# Tuning an antibody against a Vibrio phage regulator

The target, a putative phage transcription regulator from Vibrio (possibly one domain of it): MNNQISLISDDDIDAAFLDHADKLPEVTKLWPQDAQALFVHMKANFEKDHDEQKATELALRALLEMSEYGGGMQFYLPKKDTLFIALRDIQIWSLFNGRNVRELSKRFGITQARIYFILGEQRKIEHQRNQPRLF

The starting antibody Fv: VH: EVQLQQSGAELVRPGALVKLSCKASGFDLEYAVIHWVKQRPEQGLELIGWIAGIDGGTIYDPKFQDKASITADTSSNTAYLQLSSLTSEDTAVYYCARLTPTYTLYWGQGTTLTVSS VL: DIKMTQSPSSMSASLGESVTITCKASRDINNELSWYQQKPWKSPKTLIYYANNLEDGVPSRFSGSGSGQDYSLTISSLESDDTATYYCLQLHEDPGTFGSGTKLELK

The two are predicted to dock like this:
């Protein structure tokens, strides 16, 4: 029996949690149903690109970071479509080569006018990011 | 404050050529898509086509493919609509309009073109 | 080419009435439709974007609805300032297509 658990600081618990995330899958069953569902959903999706152990670690890490950020407060996540639109627009910019607007329009299923608008917005973002530094 | 300032009214003869201008202020034409729209007297709106400032790419409605030429000069922040072989059917108000983030049009004040013998 | 069938072409209504203008697209346009108001001698102005979102500064008596191929603009509690011609615009396919317009007159 380990009596040191009551003497461990919150910082120590955080470190122990991360080091043993792969060994605590059964404790997630004690969590609220919404948290369990989110964990199962994230783990299943991480398993598309990772083994089960890594997927478990990633899913638990994601929940830990959301807990730290949220701190018991309610907040909205962006709708999936909003996030996908932002990622789509970045991808369109990365694929643009100066001559492929018609191809991008067909690939992404939106008008050439929309592609050009997205490129204009992305170019403004890149210009602002690349502003000369003042010493 | 975003503005599109269109050139003044034109009175021209049939068969002539005219070039209408649309000067942008409050935004860079280089990063914009500009539409051109025709409205004949007492009639509806007809989309002519558009130009993108990034590379001068254009698309025209097939009805206007042989009538209209859309260009842009990003150094003067001005878009142009050129109309050729004018007839009385070209008598109209012509609008330029900027494509907005909400995927709508923000309109200039319009230019009246009168084609008269 | 997407055709936009707008109806009615004109209408008369009394102050305080509610009216509905419709646009039907020849294909699904995925809510990429906007509504414009044009008063005499003026440029059109945006009322509704993405089928059902009210443009900033537009009175809440204007509303948009619909999906797929069928879209509507409703003006509740008509005011004299609402005398205008109304147009829908699809931007789902290049270069875009306007409806034929609806002229609204107050009795």
């Amino acid at each position: 029996m380990n009596n040191q658990i009551s003497l461990i600081s919150d910082d120590d618990i955080d470190a122990a949690f991360l080091d043993h995330a792969d060994k605590l899958p059964e404790v997630t069953k004690l969590w609220p149903q919404d948290a369990q569902a989110l964990f199962v959903h994230m783990k299943a999706n991480f398993e598309k690109d990772h083994d089960e152990q890594k997927a478990t670690e990633l899913a638990l890490r994601a929940l830990l970071e959301m807990s730290e950020y949220g701190g018991g407060m309610q907040f909205y996540l962006p709708k999936k479509d909003t996030l996908f639109i932002a990622l789509r627009d970045i991808q369109i910019w990365s694929l643009f080569n100066g001559r492929n607007v018609r191809e991008l329009s067909k690939r992404f299923g939106i008008t050439q006018a929309r592609i050009y608008f997205i490129l204009g917005e992305q170019r403004k973002i890149e210009h602002q990011r690349n502003q000369p530094r003042l010493f | 404050e975003v503005q599109l300032q269109q050139s003044g009214a034109e009175l021209v003869r049939p068969g002539a050529l005219v070039k209408l201008s649309c000067k942008a202020s409050g935004f860079d034409l280089e990063y914009a898509v500009i539409h051109w729209v025709k409205q004949r007297p007492e009639q509806g709106l007809e989309l002519i086509g558009w130009i993108a400032g990034i590379d001068g790419g254009t698309i025209y409605d097939p009805k206007f493919q042989d009538k209209a030429s859309i260009t842009a000069d990003t150094s003067s922040n001005t878009a142009y609509l050129q109309l050729s072989s004018l007839t009385s059917e070209d008598t109209a108000v012509y609008y330029c309009a900027r494509l907005t983030p909400t995927y709508t049009l923000y309109w200039g004040q319009g230019t009246t073109l009168t084609v008269s013998s | 080419d997407i055709k936009m069938t707008q109806s009615p072409s004109s209408m008369s209504a009394s102050l305080g009435e509610s009216v509905t203008i419709t646009c039907k697209a020849s294909r699904d346009i995925n809510n990429e439709l906007s509504w414009y108001q044009q008063k005499p001698w003026k440029s059109p102005k945006t009322l509704i974007y993405y089928a059902n979102n009210l443009e900033d500064g537009v009175p809440s008596r204007f509303s948009g609805s619909g999906s797929g191929q069928d879209y509507s603009l409703t003006i509740s509690s008509l005011e004299s300032d609402d005398t205008a011609t109304y147009y829908c615009l699809q931007l789902h396919e290049d270069p875009g297509t306007f409806g034929s317009g609806t002229k609204l007159e107050l009795k």

The site centres on a helical stretch of the target, Gln112 to Lys124, with nearby loop residues such as Thr111. Numbering is sequential along each chain, not by an antibody scheme. All structures and binding effects here are computed rather than measured, and may be mistaken. Each round mutates the baseline, the best design so far.

## Round 1

Problem: Heavy-chain Val33 packs against target Tyr116, and heavy-chain Ile59 against target Gln112. Heavy-chain Tyr103 hydrogen-bonds to target Thr111 and touches Arg114. Does the V33A/I59V/Y103S variant bind more tightly than the baseline?

Solution: No, far less tightly, by prediction. No reliable binding pose emerges, so the responsible contact is unknown.

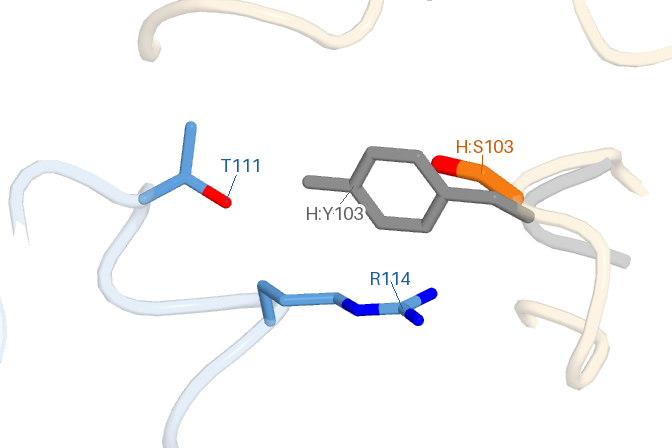
Heavy-chain Y103S overlaid on the baseline pose near target Thr111 and Arg114, with the old side chain gray, the new orange and target residues blue. These views use one predicted model apiece and draw its polar contacts as dashes; the text follows the consensus of the predictions, so the two can differ.

## Round 2

Problem: Heavy-chain Ala52 and Asp55 contact target Tyr116, the aspartate through a hydrogen bond, while heavy-chain Thr100 grazes target Phe117. What does A52I/D55S/T100F do to the strength of the complex?

Solution: It greatly weakens the modelled complex, leaving the pose uncertain. The larger side chains may crowd the helix.

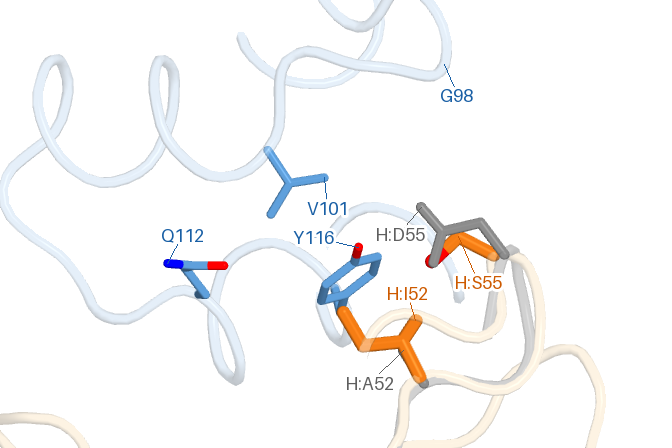
Heavy-chain A52I/D55S overlaid on the baseline pose near target Gln112 and Tyr116.

## Round 3

Problem: Light-chain Leu91 just brushes target Thr111. Is L91N a help, a hindrance, or neither?

Solution: Neither, really, for predicted binding, so the baseline stays. Asparagine skims target Thr111 and Arg114. Heavy-chain Tyr103 trades its hydrogen bond to target Thr111 for contact with Phe117, so small gains and losses may cancel.

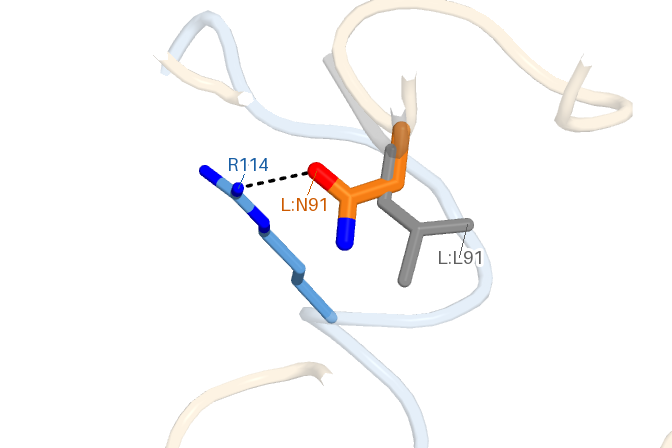
Light-chain L91N beside target Arg114.

## Round 4

Problem: Heavy-chain Tyr31, in CDR-H1, lies against target Gly120, Arg123 and Lys124. What is your call on Y31N: keep, cut, or indifferent?

Solution: Keep; predicted binding improves, and Y31N joins the baseline. Asparagine still meets target Gly120 and Lys124 and now hydrogen-bonds to Arg123. A compact hydrogen-bond acceptor probably suits this positively charged patch better than a bulky ring.

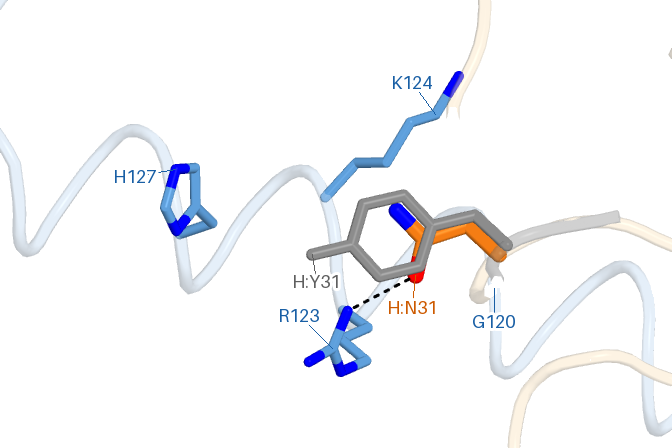
Heavy-chain Y31N with target Gly120, Arg123 and Lys124.

## Round 5

Problem: Heavy-chain Asn31 hydrogen-bonds to target Arg123 and touches Gly120 and Lys124. Does the N31I variant bind more tightly than the baseline?

Solution: No, it is predicted to bind far less tightly. Isoleucine reaches the same residues, but its side chain cannot hydrogen-bond, a likely cause. Heavy-chain Ile54 also loses contact with target Tyr116 and Arg123.

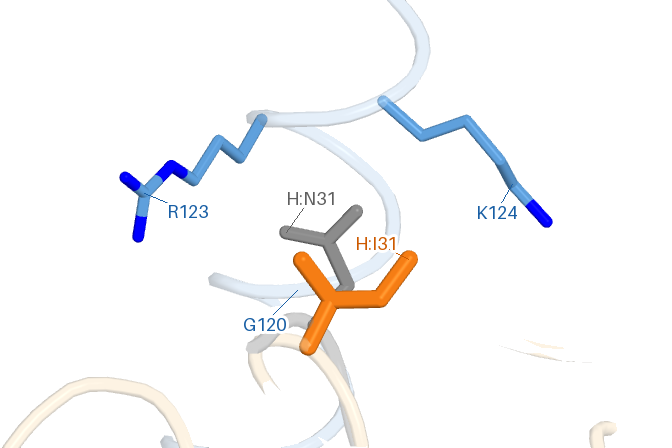
Heavy-chain N31I with target Gly120, Arg123 and Lys124.

## Round 6

Problem: Heavy-chain Ile54 rests on target Tyr116, Leu119 and Arg123, heavy-chain Asp55 hydrogen-bonds to that tyrosine, and light-chain Leu91 grazes target Thr111. What does heavy-chain I54T/D55S with light-chain L91D do to the complex?

Solution: It weakens it, in the prediction. Serine preserves the hydrogen bond and the new aspartate forms a salt bridge with target Arg114, but threonine retains only target Arg123. Heavy-chain Tyr103 and light-chain Tyr50 lose hydrogen bonds to the target. These losses may outweigh the new charge pair.

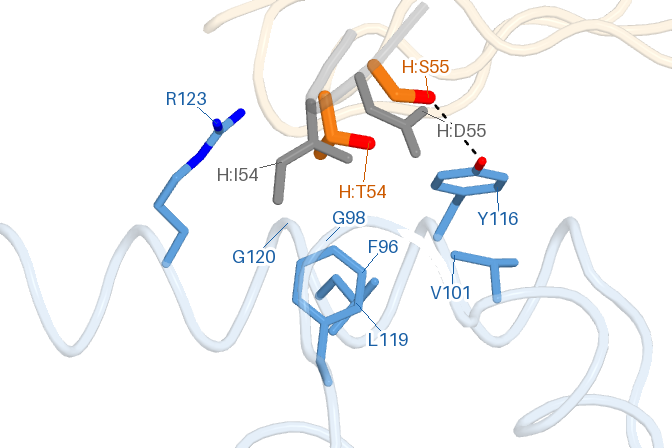
Heavy-chain I54T/D55S with target Tyr116, Leu119 and Arg123.

## Round 7

Problem: Heavy-chain Ile59 and Pro101 touch target Gln112 and Phe117, respectively. Light-chain Asp94 hydrogen-bonds to the backbone of target Gln112 and Ala113. Is heavy-chain I59L/P101M with light-chain D94V a help, a hindrance, or neither?

Solution: A large predicted hindrance, with no dependable pose. Valine's side chain cannot make those hydrogen bonds, which may contribute.

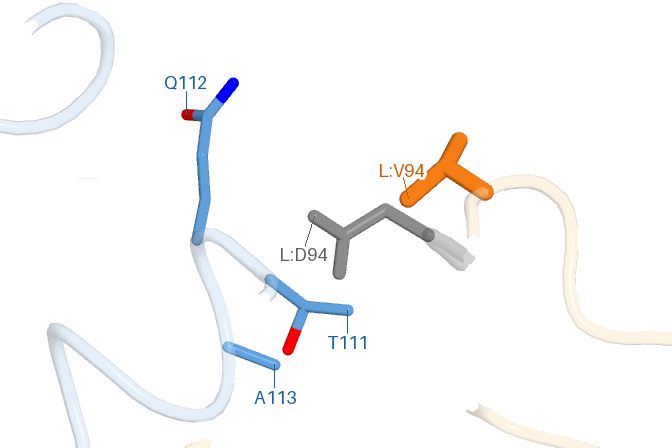
Light-chain D94V overlaid on the baseline pose near target Thr111, Gln112 and Ala113.

## Round 8

Problem: Heavy-chain Ile54, in CDR-H2, nestles against target Tyr116, Leu119 and Arg123. Your call on I54D: keep, cut, or indifferent?

Solution: Cut; computed binding worsens sharply, and the antibody cannot be placed with confidence. Despite the nearby arginine, burying a charge against tyrosine and leucine is probably costly.

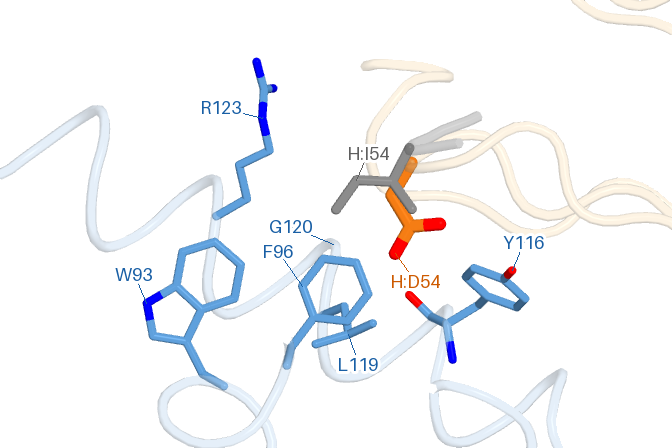
Heavy-chain I54D overlaid on the baseline pose near target Tyr116, Leu119 and Arg123.

## Round 9

Problem: Heavy-chain Pro101, in CDR-H3, sits against target Phe117. Does the P101E variant bind more tightly than the baseline?

Solution: Yes, more tightly as modelled, and P101E is carried forward. Glutamate touches the same phenylalanine, so the contacts do not explain the gain. A freer loop or attraction to this basic helix might contribute.

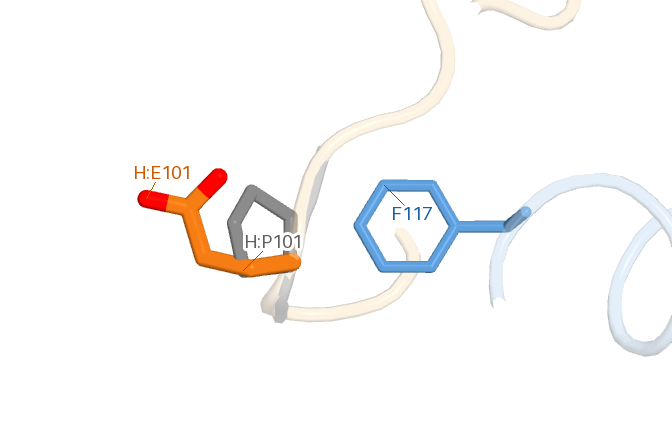
Heavy-chain P101E beside target Phe117.

## Round 10

Problem: Heavy-chain Val33 packs against target Tyr116, which heavy-chain Gly57 only skims. Light-chain Glu93 brushes target Thr111. What does heavy-chain V33L/G57D with light-chain E93K do to the complex?

Solution: It is expected to weaken it greatly, and no trustworthy pose results. Crowding at the tyrosine or positive charge near a basic site could be responsible.

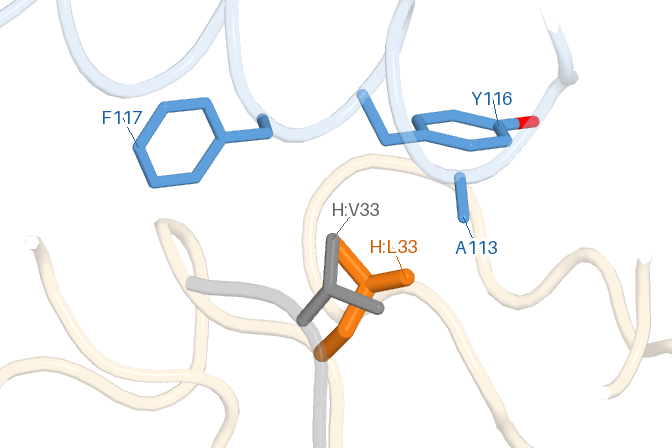
Heavy-chain V33L with target Ala113, Tyr116 and Phe117.

## Round 11

Problem: In CDR-L3, light-chain Leu91 and Glu93 graze target Thr111, while light-chain Asp94 holds the backbone of target Gln112 and Ala113. Is L91M/E93N/D94Y a help, a hindrance, or neither?

Solution: A severe hindrance to predicted binding, with the pose unresolved. Losing the aspartate is again a suspect, though its effect is not isolated.

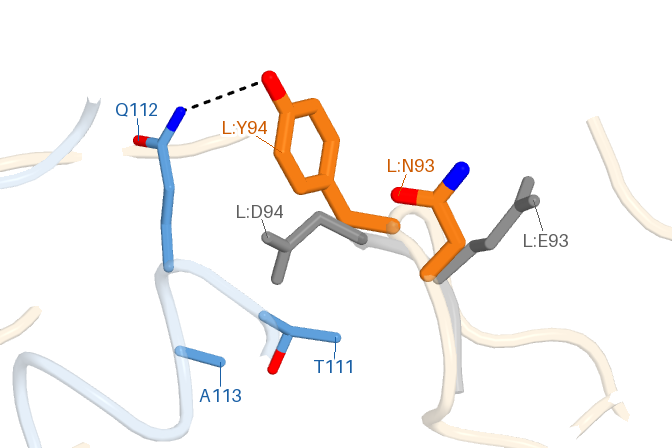
Light-chain E93N/D94Y with target Thr111, Gln112 and Ala113.

## Round 12

Problem: Heavy-chain Ile54 contacts target Tyr116, Leu119 and Arg123. Heavy-chain Tyr103 meets target Thr111 and Arg114, and light-chain Asn30 makes no lasting contact. Your call on heavy-chain I54L/Y103N with light-chain N30S: keep, cut, or indifferent?

Solution: Keep; predicted binding improves, and all three enter the baseline. Leucine exchanges target Arg123 for Phe96, a more hydrophobic partner. Target Arg114 leaves light-chain Glu32 and Tyr50 and hydrogen-bonds to heavy-chain Asn103 and the backbone of heavy-chain Thr100 and Glu101. Either rearrangement could explain the gain, so no single mutation earns the credit.

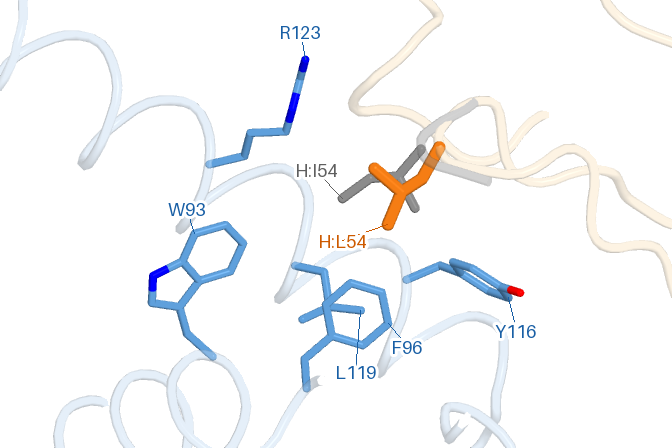
Heavy-chain I54L with target Phe96, Tyr116, Leu119 and Arg123.

## Round 13

Problem: Heavy-chain Asp55 touches and hydrogen-bonds to target Tyr116. Does the D55G variant bind more tightly than the baseline?

Solution: No, less tightly, by prediction. Glycine makes no stable contact, and heavy-chain Leu54 also slips off the tyrosine. The aspartate may both anchor the ring and position its own neighbour.

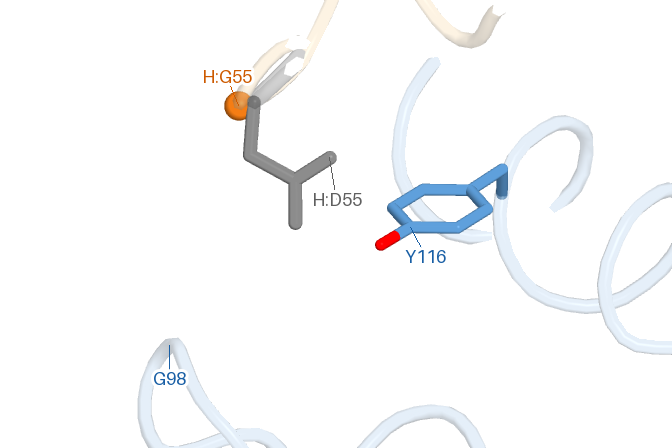
Heavy-chain D55G with target Gly98 and Tyr116.

## Round 14

Problem: Heavy-chain Asn31 lies against target Gly120 and Lys124 and hydrogen-bonds to Arg123. What does N31D do to the strength of the complex?

Solution: Nothing notable is predicted, so asparagine stays. Aspartate keeps the packing and forms a salt bridge with the arginine. A short polar partner appears sufficient, charged or not.

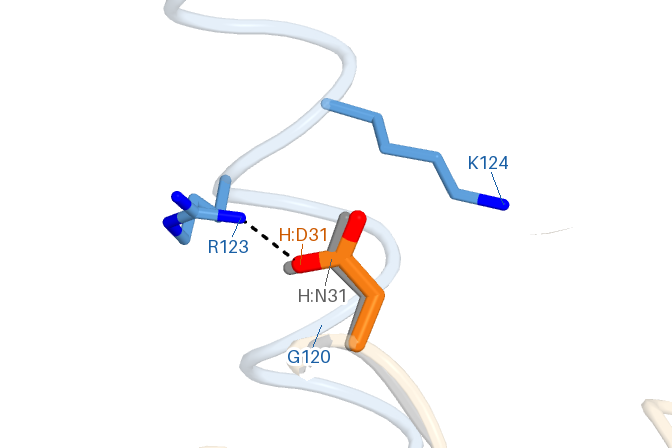
Heavy-chain N31D with target Gly120, Arg123 and Lys124.

## Round 15

Problem: Heavy-chain Glu30 forms a salt bridge with target Arg123, and heavy-chain Trp50 covers target Gln112, Ala113 and Tyr116. Light-chain Asp94 hydrogen-bonds to the target backbone. Is heavy-chain E30Q/W50F with light-chain D94N a help, a hindrance, or neither?

Solution: A major hindrance, as computed. Glutamine reduces the salt bridge to a hydrogen bond, phenylalanine keeps tryptophan's partners, and asparagine loses the backbone bonds. Negative charge often suits the exposed amides at a helix's start, which may favor aspartate, but all three mutations could contribute.

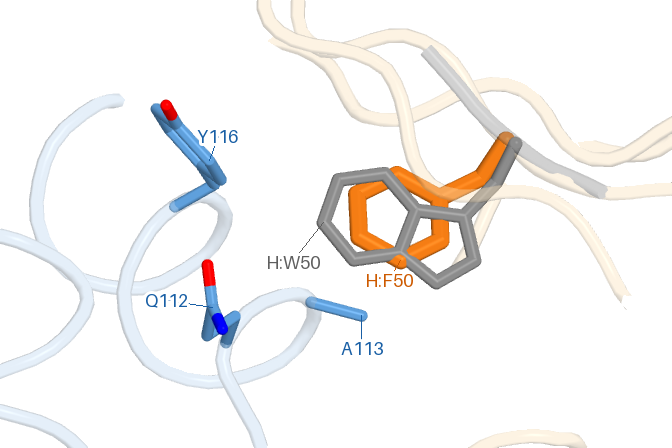
Heavy-chain W50F with target Gln112, Ala113 and Tyr116.

## Round 16

Problem: Heavy-chain Ile59 touches target Gln112, light-chain Glu93 skims target Thr111, and light-chain Asp94 grips the adjoining backbone. Your call on heavy-chain I59Y with light-chain E93N/D94L: keep, cut, or indifferent?

Solution: Cut; modelled binding worsens greatly. The new tyrosine and leucine make no persistent contact, and heavy-chain Asn103 loses its hydrogen bond to target Arg114. This end of the interface seems to come loose.

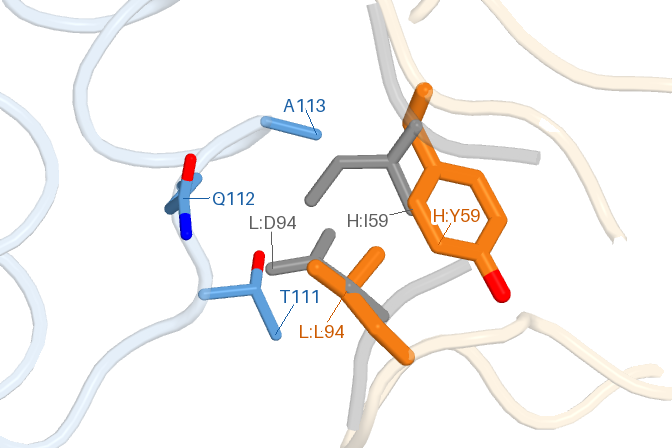
Light-chain D94L and heavy-chain I59Y with target Thr111, Gln112 and Ala113.

## Round 17

Problem: Light-chain His92 lightly brushes target Thr111. Does the H92Y variant bind more tightly than the baseline?

Solution: No, about as tightly in the prediction, so the baseline stands. Tyrosine remains just as peripheral. Heavy-chain Asn103 loses its hydrogen bond to target Arg114, suggesting that this bond alone is not decisive.

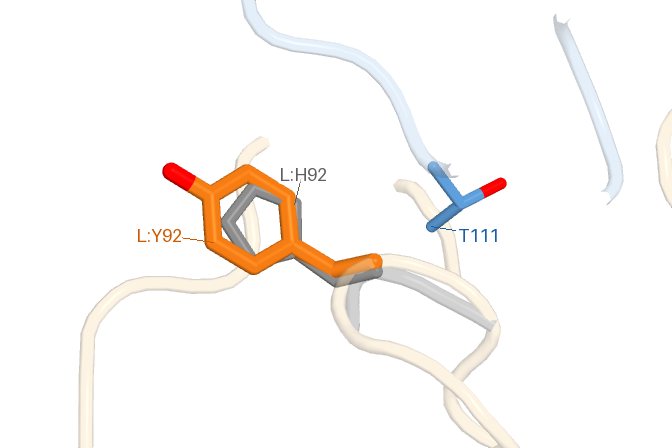
Light-chain H92Y beside target Thr111.

## What this target wants

The best design comes from round 12 and is predicted to bind far better than the start. It carries heavy-chain Y31N/I54L/P101E/Y103N and light-chain N30S.

Final sequence: VH: EVQLQQSGAELVRPGALVKLSCKASGFDLENAVIHWVKQRPEQGLELIGWIAGLDGGTIYDPKFQDKASITADTSSNTAYLQLSSLTSEDTAVYYCARLTETNTLYWGQGTTLTVSS VL: DIKMTQSPSSMSASLGESVTITCKASRDISNELSWYQQKPWKSPKTLIYYANNLEDGVPSRFSGSGSGQDYSLTISSLESDDTATYYCLQLHEDPGTFGSGTKLELK

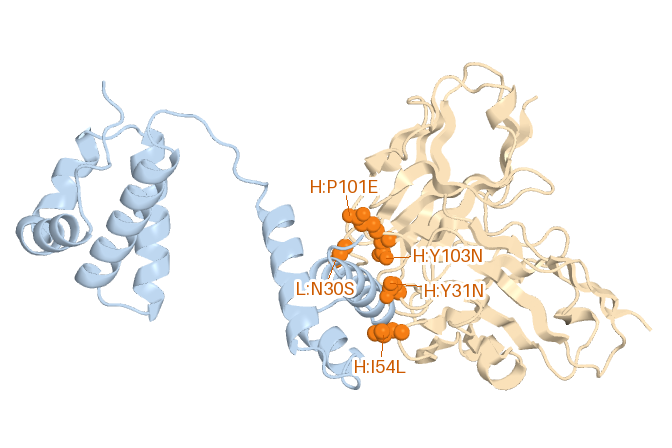
The final complex, with the target pale blue, the binder pale orange and side chains that differ from the start as orange spheres.

The predictions favor a short polar residue, asparagine or aspartate, at heavy-chain 31, facing target Arg123. Around target Tyr116, they favor a hydrophobic residue at heavy-chain 54 and a hydrogen-bonding aspartate at heavy-chain 55. Glutamate is preferred to proline at heavy-chain 101, and asparagine fits at heavy-chain 103, where CDR-H3 engages target Arg114.

On evidence from combined mutations only, they also favor retaining light-chain Asp94 at the start of the helix, the salt bridge from heavy-chain Glu30, and the packing of heavy-chain Val33, Trp50, Ala52 and Ile59. The clearest things to avoid are isoleucine at heavy-chain 31, aspartate at heavy-chain 54 and glycine at heavy-chain 55.